Engineer: The surface this 80-residue minibinder covers is a patch of strands and loops on the glutamine amidotransferase type-2 domain of glutamine--fructose-6-phosphate aminotransferase from Legionella pneumophila.

The target sequence is: CGIMGAVSERDISKILLEGLRRLEYRGYDSAGIAVIDSQDRLKRVRIQGKVQNLADAMQETAIAGNTGIAHTRWATHGKPSEQNAHPHLSHGEIALVHNGIIENHEHLRQQLITYGYQFTSETDTEVAAHLIHYHYQQHENLLLAVQKAAAEMQGAFALGVIHQKRPEELVAIRKGSPLVLGFGIGENFIASDALALRSFAQSVIYMEEGDSACVTTQ

The starting binder is: LLPVLLEHEKGKGYVSEIIRNPQEIYALVVEEIRKKEGEFVENDPDNVVDITVNFEGLEITYKARLEDGVYIARIVSARR

Folding the sequences together gives this model.
């Protein structure tokens, strides 16, 4: 699986797509992108297939924005489906991409159902999206919400998270799966592999186990 | 317009000060690489060039190589 994310002073939709193409060195079964557009609306496009299929779908919907995340899944089991592709949403306000495994996702899913959340996928990633939304409602701080959700999640994972009401922020956390931060001019990035960031970033820093970051244009 | 990528890790010293000043550090490293441009051999894993810059009392050292047209400088230390 591959993660790409960016926060910029310009439209990053094509940068996200190119980052995914660089991560496309295995057989992919799905791809997706979510951005916060110029009207602070959270938009998502997901497809079953390769990154080029995502590129075609993005052109048809004219998706654009200055803050966004993107993901590719590698075919390892079962049939791909658009419903299980990342990014996953919660209440149309939070979008999330995820590498790795959340081992206690079924327990958390049941808790979130009792809190009134409705699930549209079978993925552990959607569980994380709803849990982060739950904590965001309590604290109205995206970094804190992600940190609190991650403390409840067991397993090995990396997350990239955006929120409609925080169009200038991209939150990343590493708990077991690799993640790097990239630094550019007027734009900053996350990626699961520094290869995705060549030519976009001037420097990268590898996140250490347990690190979290709120990424902005500064 | 030299294509340079800096790679940093925590544990090499005062890396947090580096990531708070990314454009300044980048500019310093690019200038030092430019001075040593003739020492690089593209895609030779044994060709590693030492790069040292100073930023506000911090001495930052890198080991740099040229790979596929990009200068990749990996941090060795950041010390006062």

How do they fit together?

Analyst: The binder's first strand pairs with a target strand, through backbone hydrogen bonds from Leu6 and His8 to target Gln202, Val204 and Tyr206. Its helix lays Ile19 against target Phe183 and Ile205, and Tyr26 against target Gln202. Binder Lys10 and Glu67 form salt bridges with target Asp211 and Arg198, respectively. All structures and binding changes here are computed, not measured.

Engineer: What happens with arginine in place of Gln23, in the binder's helix?

Analyst: It is predicted to diminish binding. Gln23 only grazes target Ile185 and Gln202, and the mutant cannot be placed reliably on the target, so the contacts leave the loss unexplained. The starting design remains the running best.

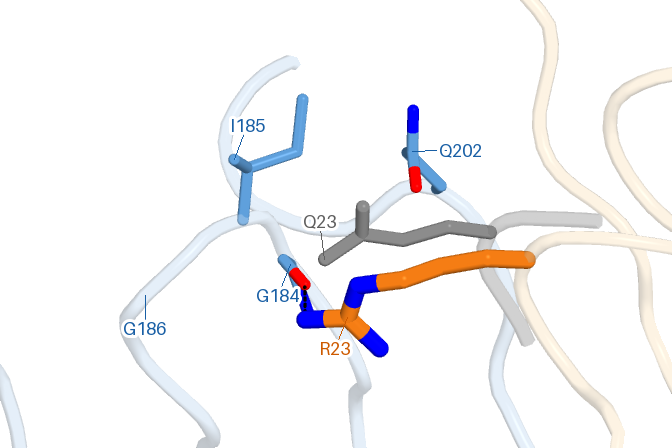
Arginine (orange) in place of binder Gln23 (gray), with target Ile185, Gly186 and Gln202 among the residues in blue. Throughout, dashed lines are the polar contacts of just the one model drawn; a bond that most other predictions lack is treated as absent in the text.

Engineer: And alanine in place of Glu9, in the loop after the binder's first strand?

Analyst: That probably ranks lower, and the running best is unchanged. Glu9 makes only marginal contact with target Ile205, and there is no dependable model of the bound mutant to suggest a cause.

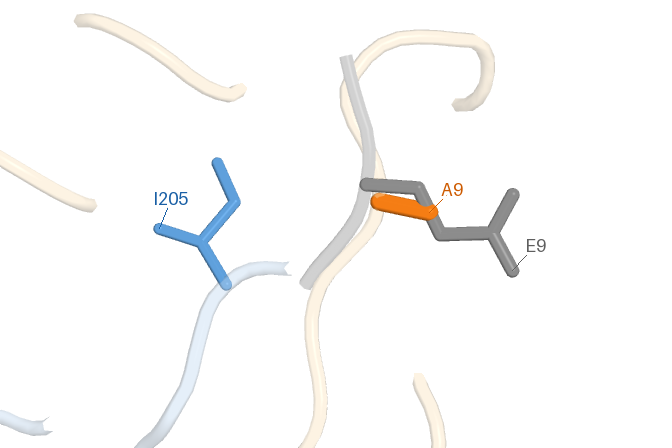
Alanine in place of binder Glu9, with target Ile205.

Engineer: What about tyrosine in place of His8, on the binder's first strand?

Analyst: A large predicted gain makes this the running best. Tyrosine keeps the histidine's backbone hydrogen bonds to target Val204 and Tyr206 and its contact with Ile205, and also rests against target Ser203. The larger ring plausibly covers more of the target strand and steadies the pairing.

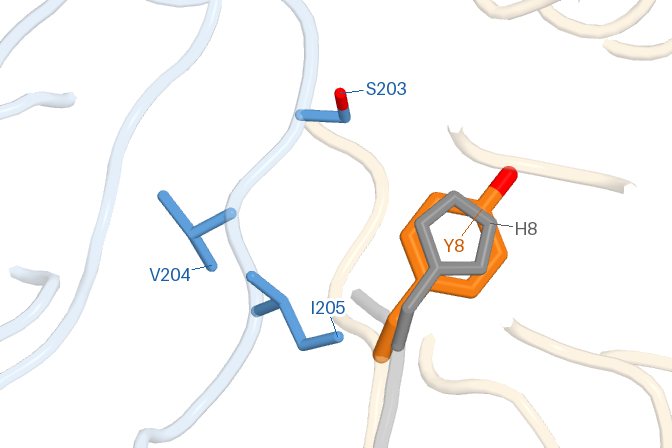
Tyrosine in place of binder His8, with target Ser203, Val204 and Ile205.

Engineer: How does the binder fare with methionine in place of Ile19 and histidine in place of Tyr26, both in the helix?

Analyst: The pair is predicted to boost binding, and both are carried forward. In the preceding design, Ile19 only brushes target Ile205, whereas Met19 lies against both Phe183 and Ile205. A longer, flexible side chain may reach this hydrophobic patch more easily. His26 meets target Gln202 as the tyrosine does. Elsewhere, binder Glu7 gains a hydrogen bond to target Tyr206, while binder Val15 and Gln23 settle against target Ile205 and Ile185, respectively. This mutant alone cannot divide the credit between the substitutions.

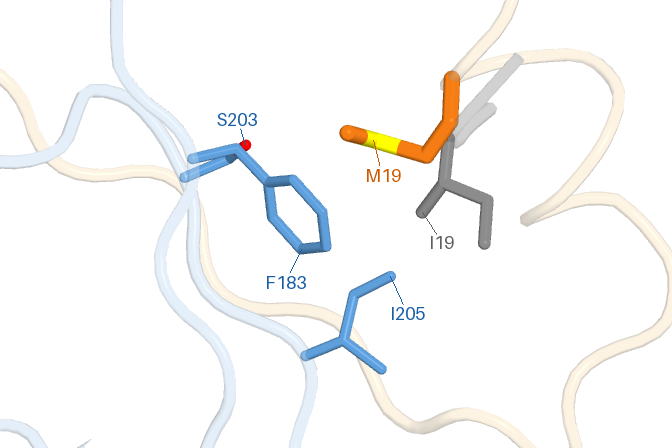
Methionine in place of binder Ile19, with target Phe183, Ser203 and Ile205.

Engineer: What does alanine in place of His26 do in that helix?

Analyst: It is predicted to be severely damaging, so His26 stays. The histidine ring leans on target Gln202, and a methyl group is probably too short to do the same. That is an inference, since the mutant has no trustworthy bound structure.

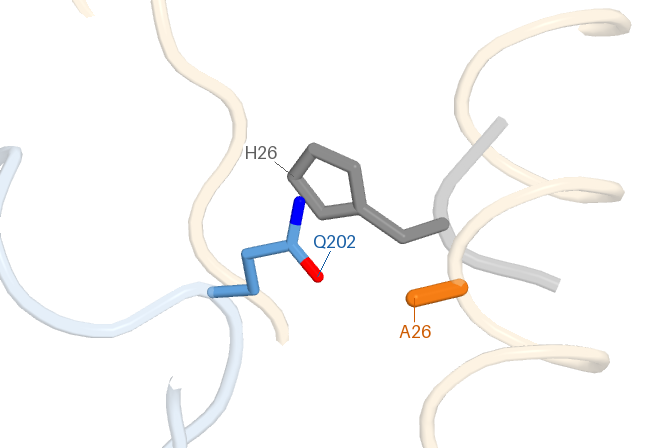
Alanine in place of binder His26, with target Gln202.

Engineer: Suppose the binder has isoleucine in place of Met19, restoring the original residue?

Analyst: The mutant ranks lower, and Met19 is retained. Isoleucine holds on to target Ile205 but loses Phe183. Binder Glu7 also loses its hydrogen bond and packing with target Tyr206, and binder Val15 comes away from target Ile205. This isolates position 19: methionine contributes in its own right, perhaps because an unbranched chain lets the helix and strand seat together.

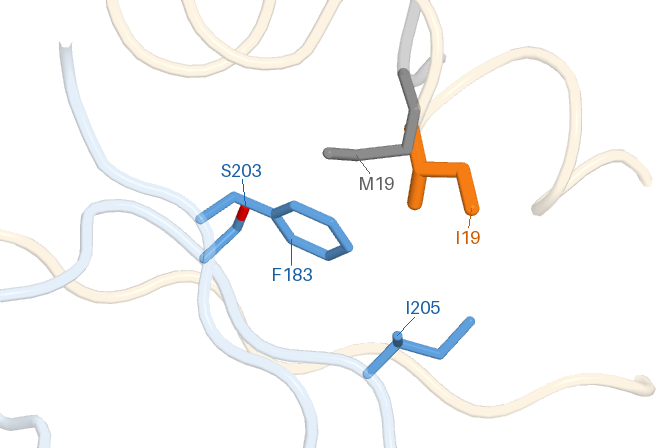
Isoleucine in place of binder Met19, with target Phe183, Ser203 and Ile205.

Engineer: Take arginine in place of Pro22 and arginine in place of Gln23 in the binder's helix, plus glutamate in place of Ser77 on its fourth strand. What follows?

Analyst: Together they are computed to be favorable, and all three enter the running best. Pro22 has no consistent target contact, but Arg22 lies on target Phe183 and hydrogen-bonds to the backbone of target Gln218. Arginine suits such a site, with a long stem for packing and a tip that donates hydrogen bonds. Arg23 only skims target Ile185, Gly186 and Gln202, position 77 makes no lasting contact either way, and binder Val70 loses contact with target Arg198. The contacts point toward Arg22, though the substitutions are not separated here. Arg23, unfavorable alone in the starting design, may simply be a passenger.

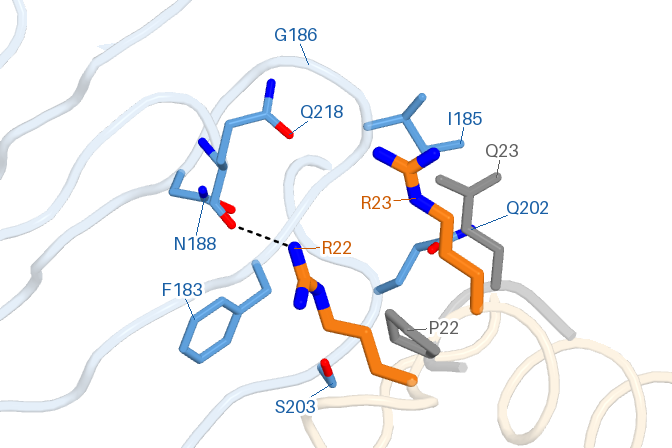
Arginines in place of binder Pro22 and Gln23, with target Phe183, Ile185, Gly186, Gln202 and Gln218.

Engineer: What about glutamine in place of Glu67, on the binder's third strand?

Analyst: It is predicted to be tolerated, with no real change, and is not adopted. The salt bridge to target Arg198 gives way to a faint touch, while binder Arg74 gains packing and a hydrogen bond with target Tyr206. Either those contacts compensate or the salt bridge is worth little.

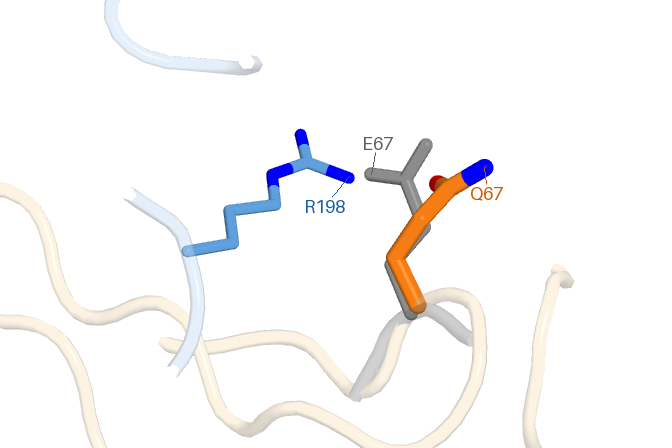
Glutamine in place of binder Glu67, with target Arg198.

Engineer: And histidine in place of Tyr8 with tyrosine in place of His26, both as in the starting binder?

Analyst: The mutant ranks about level, so the running best keeps Tyr8 and His26. His8 preserves the backbone hydrogen bonds but loses contact with target Ser203, and Tyr26 still rests on target Gln202. Given the earlier large predicted gain from Tyr8, the contacts do not explain this tie. The two substitutions may offset each other, or Tyr8 may matter less with the altered helix.

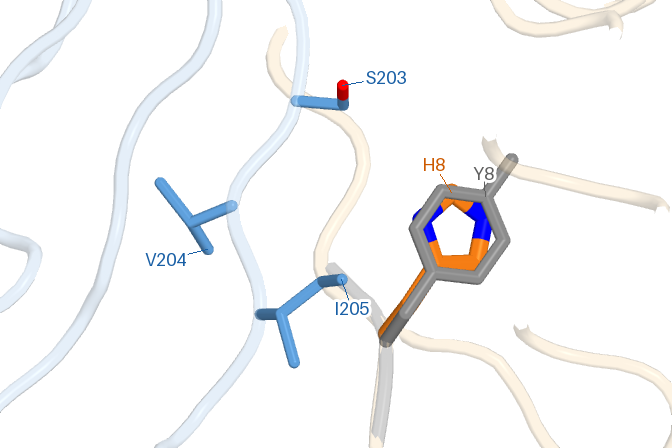
Histidine in place of binder Tyr8, with target Ser203, Val204 and Ile205.

Engineer: How does glutamine in place of Arg22 affect the binder?

Analyst: There is a predicted loss, and Arg22 stays. Glutamine hydrogen-bonds to target Ser203 but gives up both Phe183 and the Gln218 backbone. New contacts from binder Val70 to target Arg198 and binder Arg74 to target Tyr206 do not make up the difference. This supports a role for Arg22 itself, probably through its reach across the aromatic ring.

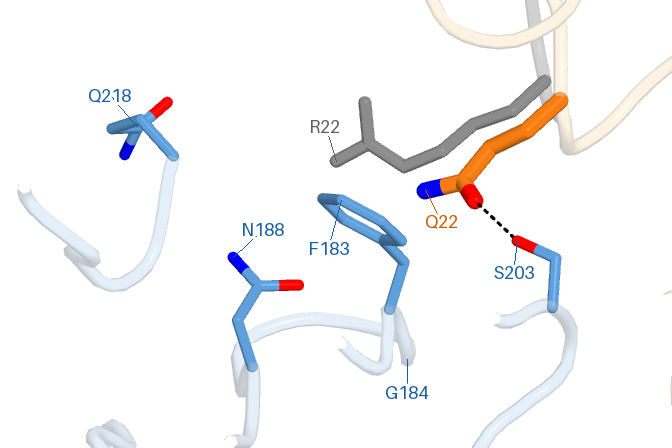
Glutamine in place of binder Arg22, with target Phe183, Ser203 and Gln218.

Engineer: Consider serine in place of Arg23 in the binder's helix, with glutamine in place of Ile72 and leucine in place of Arg74 on its fourth strand. How does that compare?

Analyst: Predicted binding is essentially unchanged, and none of them is kept. Ser23, like the arginine, hardly reaches the target. Gln72 keeps the isoleucine's packing against target Arg198 and adds a hydrogen bond, while Leu74 drops a glancing contact with target Tyr206. Target Arg198 also switches its salt bridge from binder Glu67 to Asp68, meets binder Val70, and is no longer near the like charge of binder Arg65. Binder Lys10 picks up target Ile205. The polar contacts around Arg198 appear able to rearrange with little net effect.

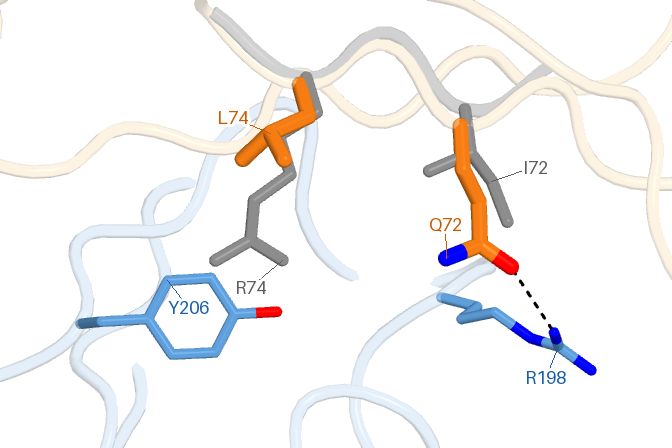
Glutamine in place of binder Ile72 and leucine in place of binder Arg74, with target Arg198 and Tyr206.

Engineer: What about tryptophan in place of Ile72 on that strand?

Analyst: It is predicted to be slightly advantageous and becomes the running best. Where isoleucine lies against target Arg198, tryptophan meets Ala194 and Leu195 in a target helix, a nonpolar surface that plausibly suits its broad ring. Binder Val70 now contacts target Arg198, and binder Leu5 gains target Val204. Arg198 loses both its salt bridge with binder Glu67 and its possibly repulsive closeness to binder Arg65. These trades may be why the margin is small.

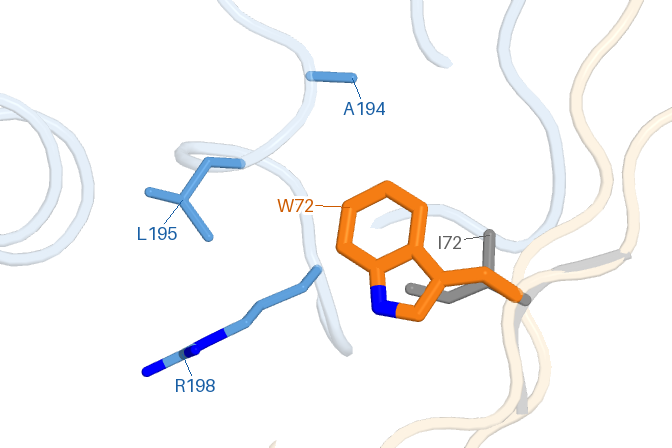
Tryptophan in place of binder Ile72, with target Ala194, Leu195 and Arg198.

Engineer: And serine in place of Tyr8, on the binder's first strand?

Analyst: That is computed to be strongly unfavorable, so Tyr8 remains. The backbone hydrogen bonds to target Val204 and Tyr206 survive, but the contact with target Ser203 disappears. Binder Pro3 also leaves target Ser199, while binder Arg23 gains target Ile185. Ser203 is unlikely to be the whole story, because the mutant with His8 and Tyr26 lacks that contact too and ranks level. A ring may provide bulk over the paired strands that serine cannot.

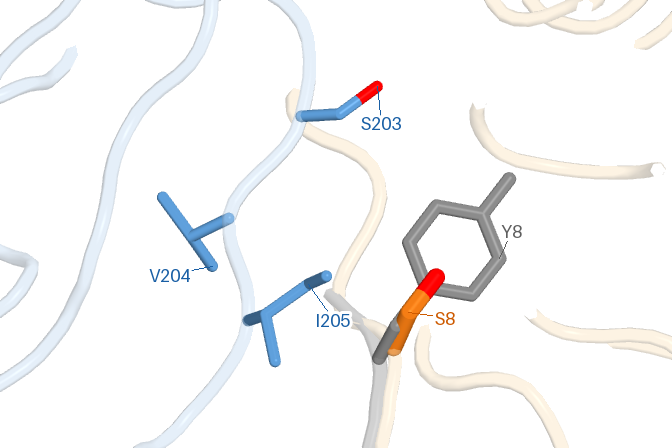
Serine in place of binder Tyr8, with target Ser203, Val204 and Ile205.

Engineer: What comes of asparagine in place of Lys10 and phenylalanine in place of Asp68, both in binder loops, with isoleucine in place of Met19 in the helix?

Analyst: The combination is predicted to diminish binding, and the running best stands. Lys10 lies along target Glu208 and forms a salt bridge with Asp211. Asn10 instead touches target Ile205, hydrogen-bonds to Asp211 and adds a backbone hydrogen bond with Tyr206. Phe68 exchanges the aspartate's faint contact with target Arg198 for packing on Leu195. Ile19 here reaches both target Phe183 and Ile205, as methionine does. The lost charge pair could matter, as could isoleucine, which ranks lower on its own, but neither can be singled out.

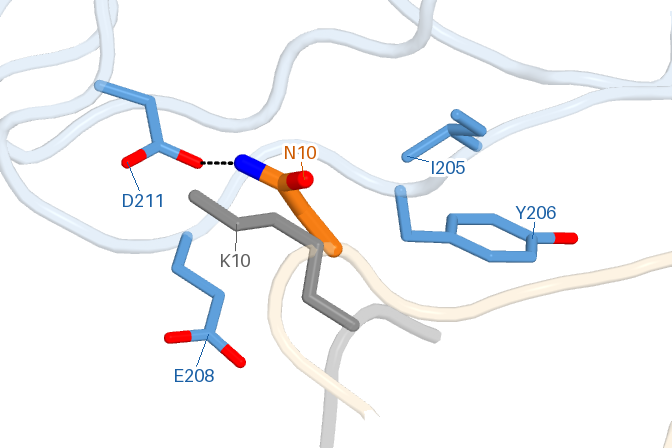
Asparagine in place of binder Lys10, with target Ile205, Tyr206, Glu208 and Asp211.

Engineer: Which design ranks highest overall?

Analyst: The one carrying Tyr8, Met19, Arg22, Arg23, His26, Trp72 and Glu77. It ranks far higher than the start, and its interface is predicted with confidence.

Its sequence is: LLPVLLEYEKGKGYVSEIMRNRREIHALVVEEIRKKEGEFVENDPDNVVDITVNFEGLEITYKARLEDGVYWARIVEARR

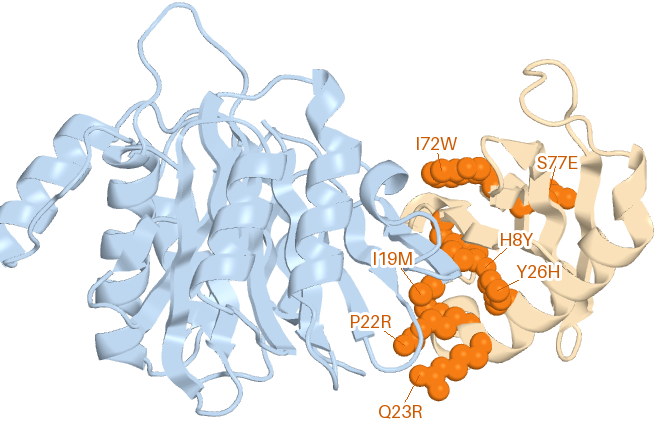
The whole final complex, with the target pale blue, the binder pale orange and the side chains that differ from the start as orange spheres.

Engineer: So what does this target want from a binder?

Analyst: The predictions favor a strand whose backbone pairs with target Gln202, Val204 and Tyr206, with a ring at binder position 8, tyrosine being the best supported. On the binder's helix, they favor flexible, hydrophobic methionine at 19 over target Phe183 and Ile205, long arginine at 22 across Phe183, and a ring at 26, histidine or apparently tyrosine, against target Gln202. Tryptophan at binder position 72 adds a little at target Ala194 and Leu195.

Binder Lys10 keeps its salt bridge to target Asp211, though its value is never isolated, while the bridge to target Arg198 looks dispensable. The predictions argue against isoleucine at binder position 19 and glutamine at 22, and most strongly against shrinking the rings to serine at 8 or alanine at 26.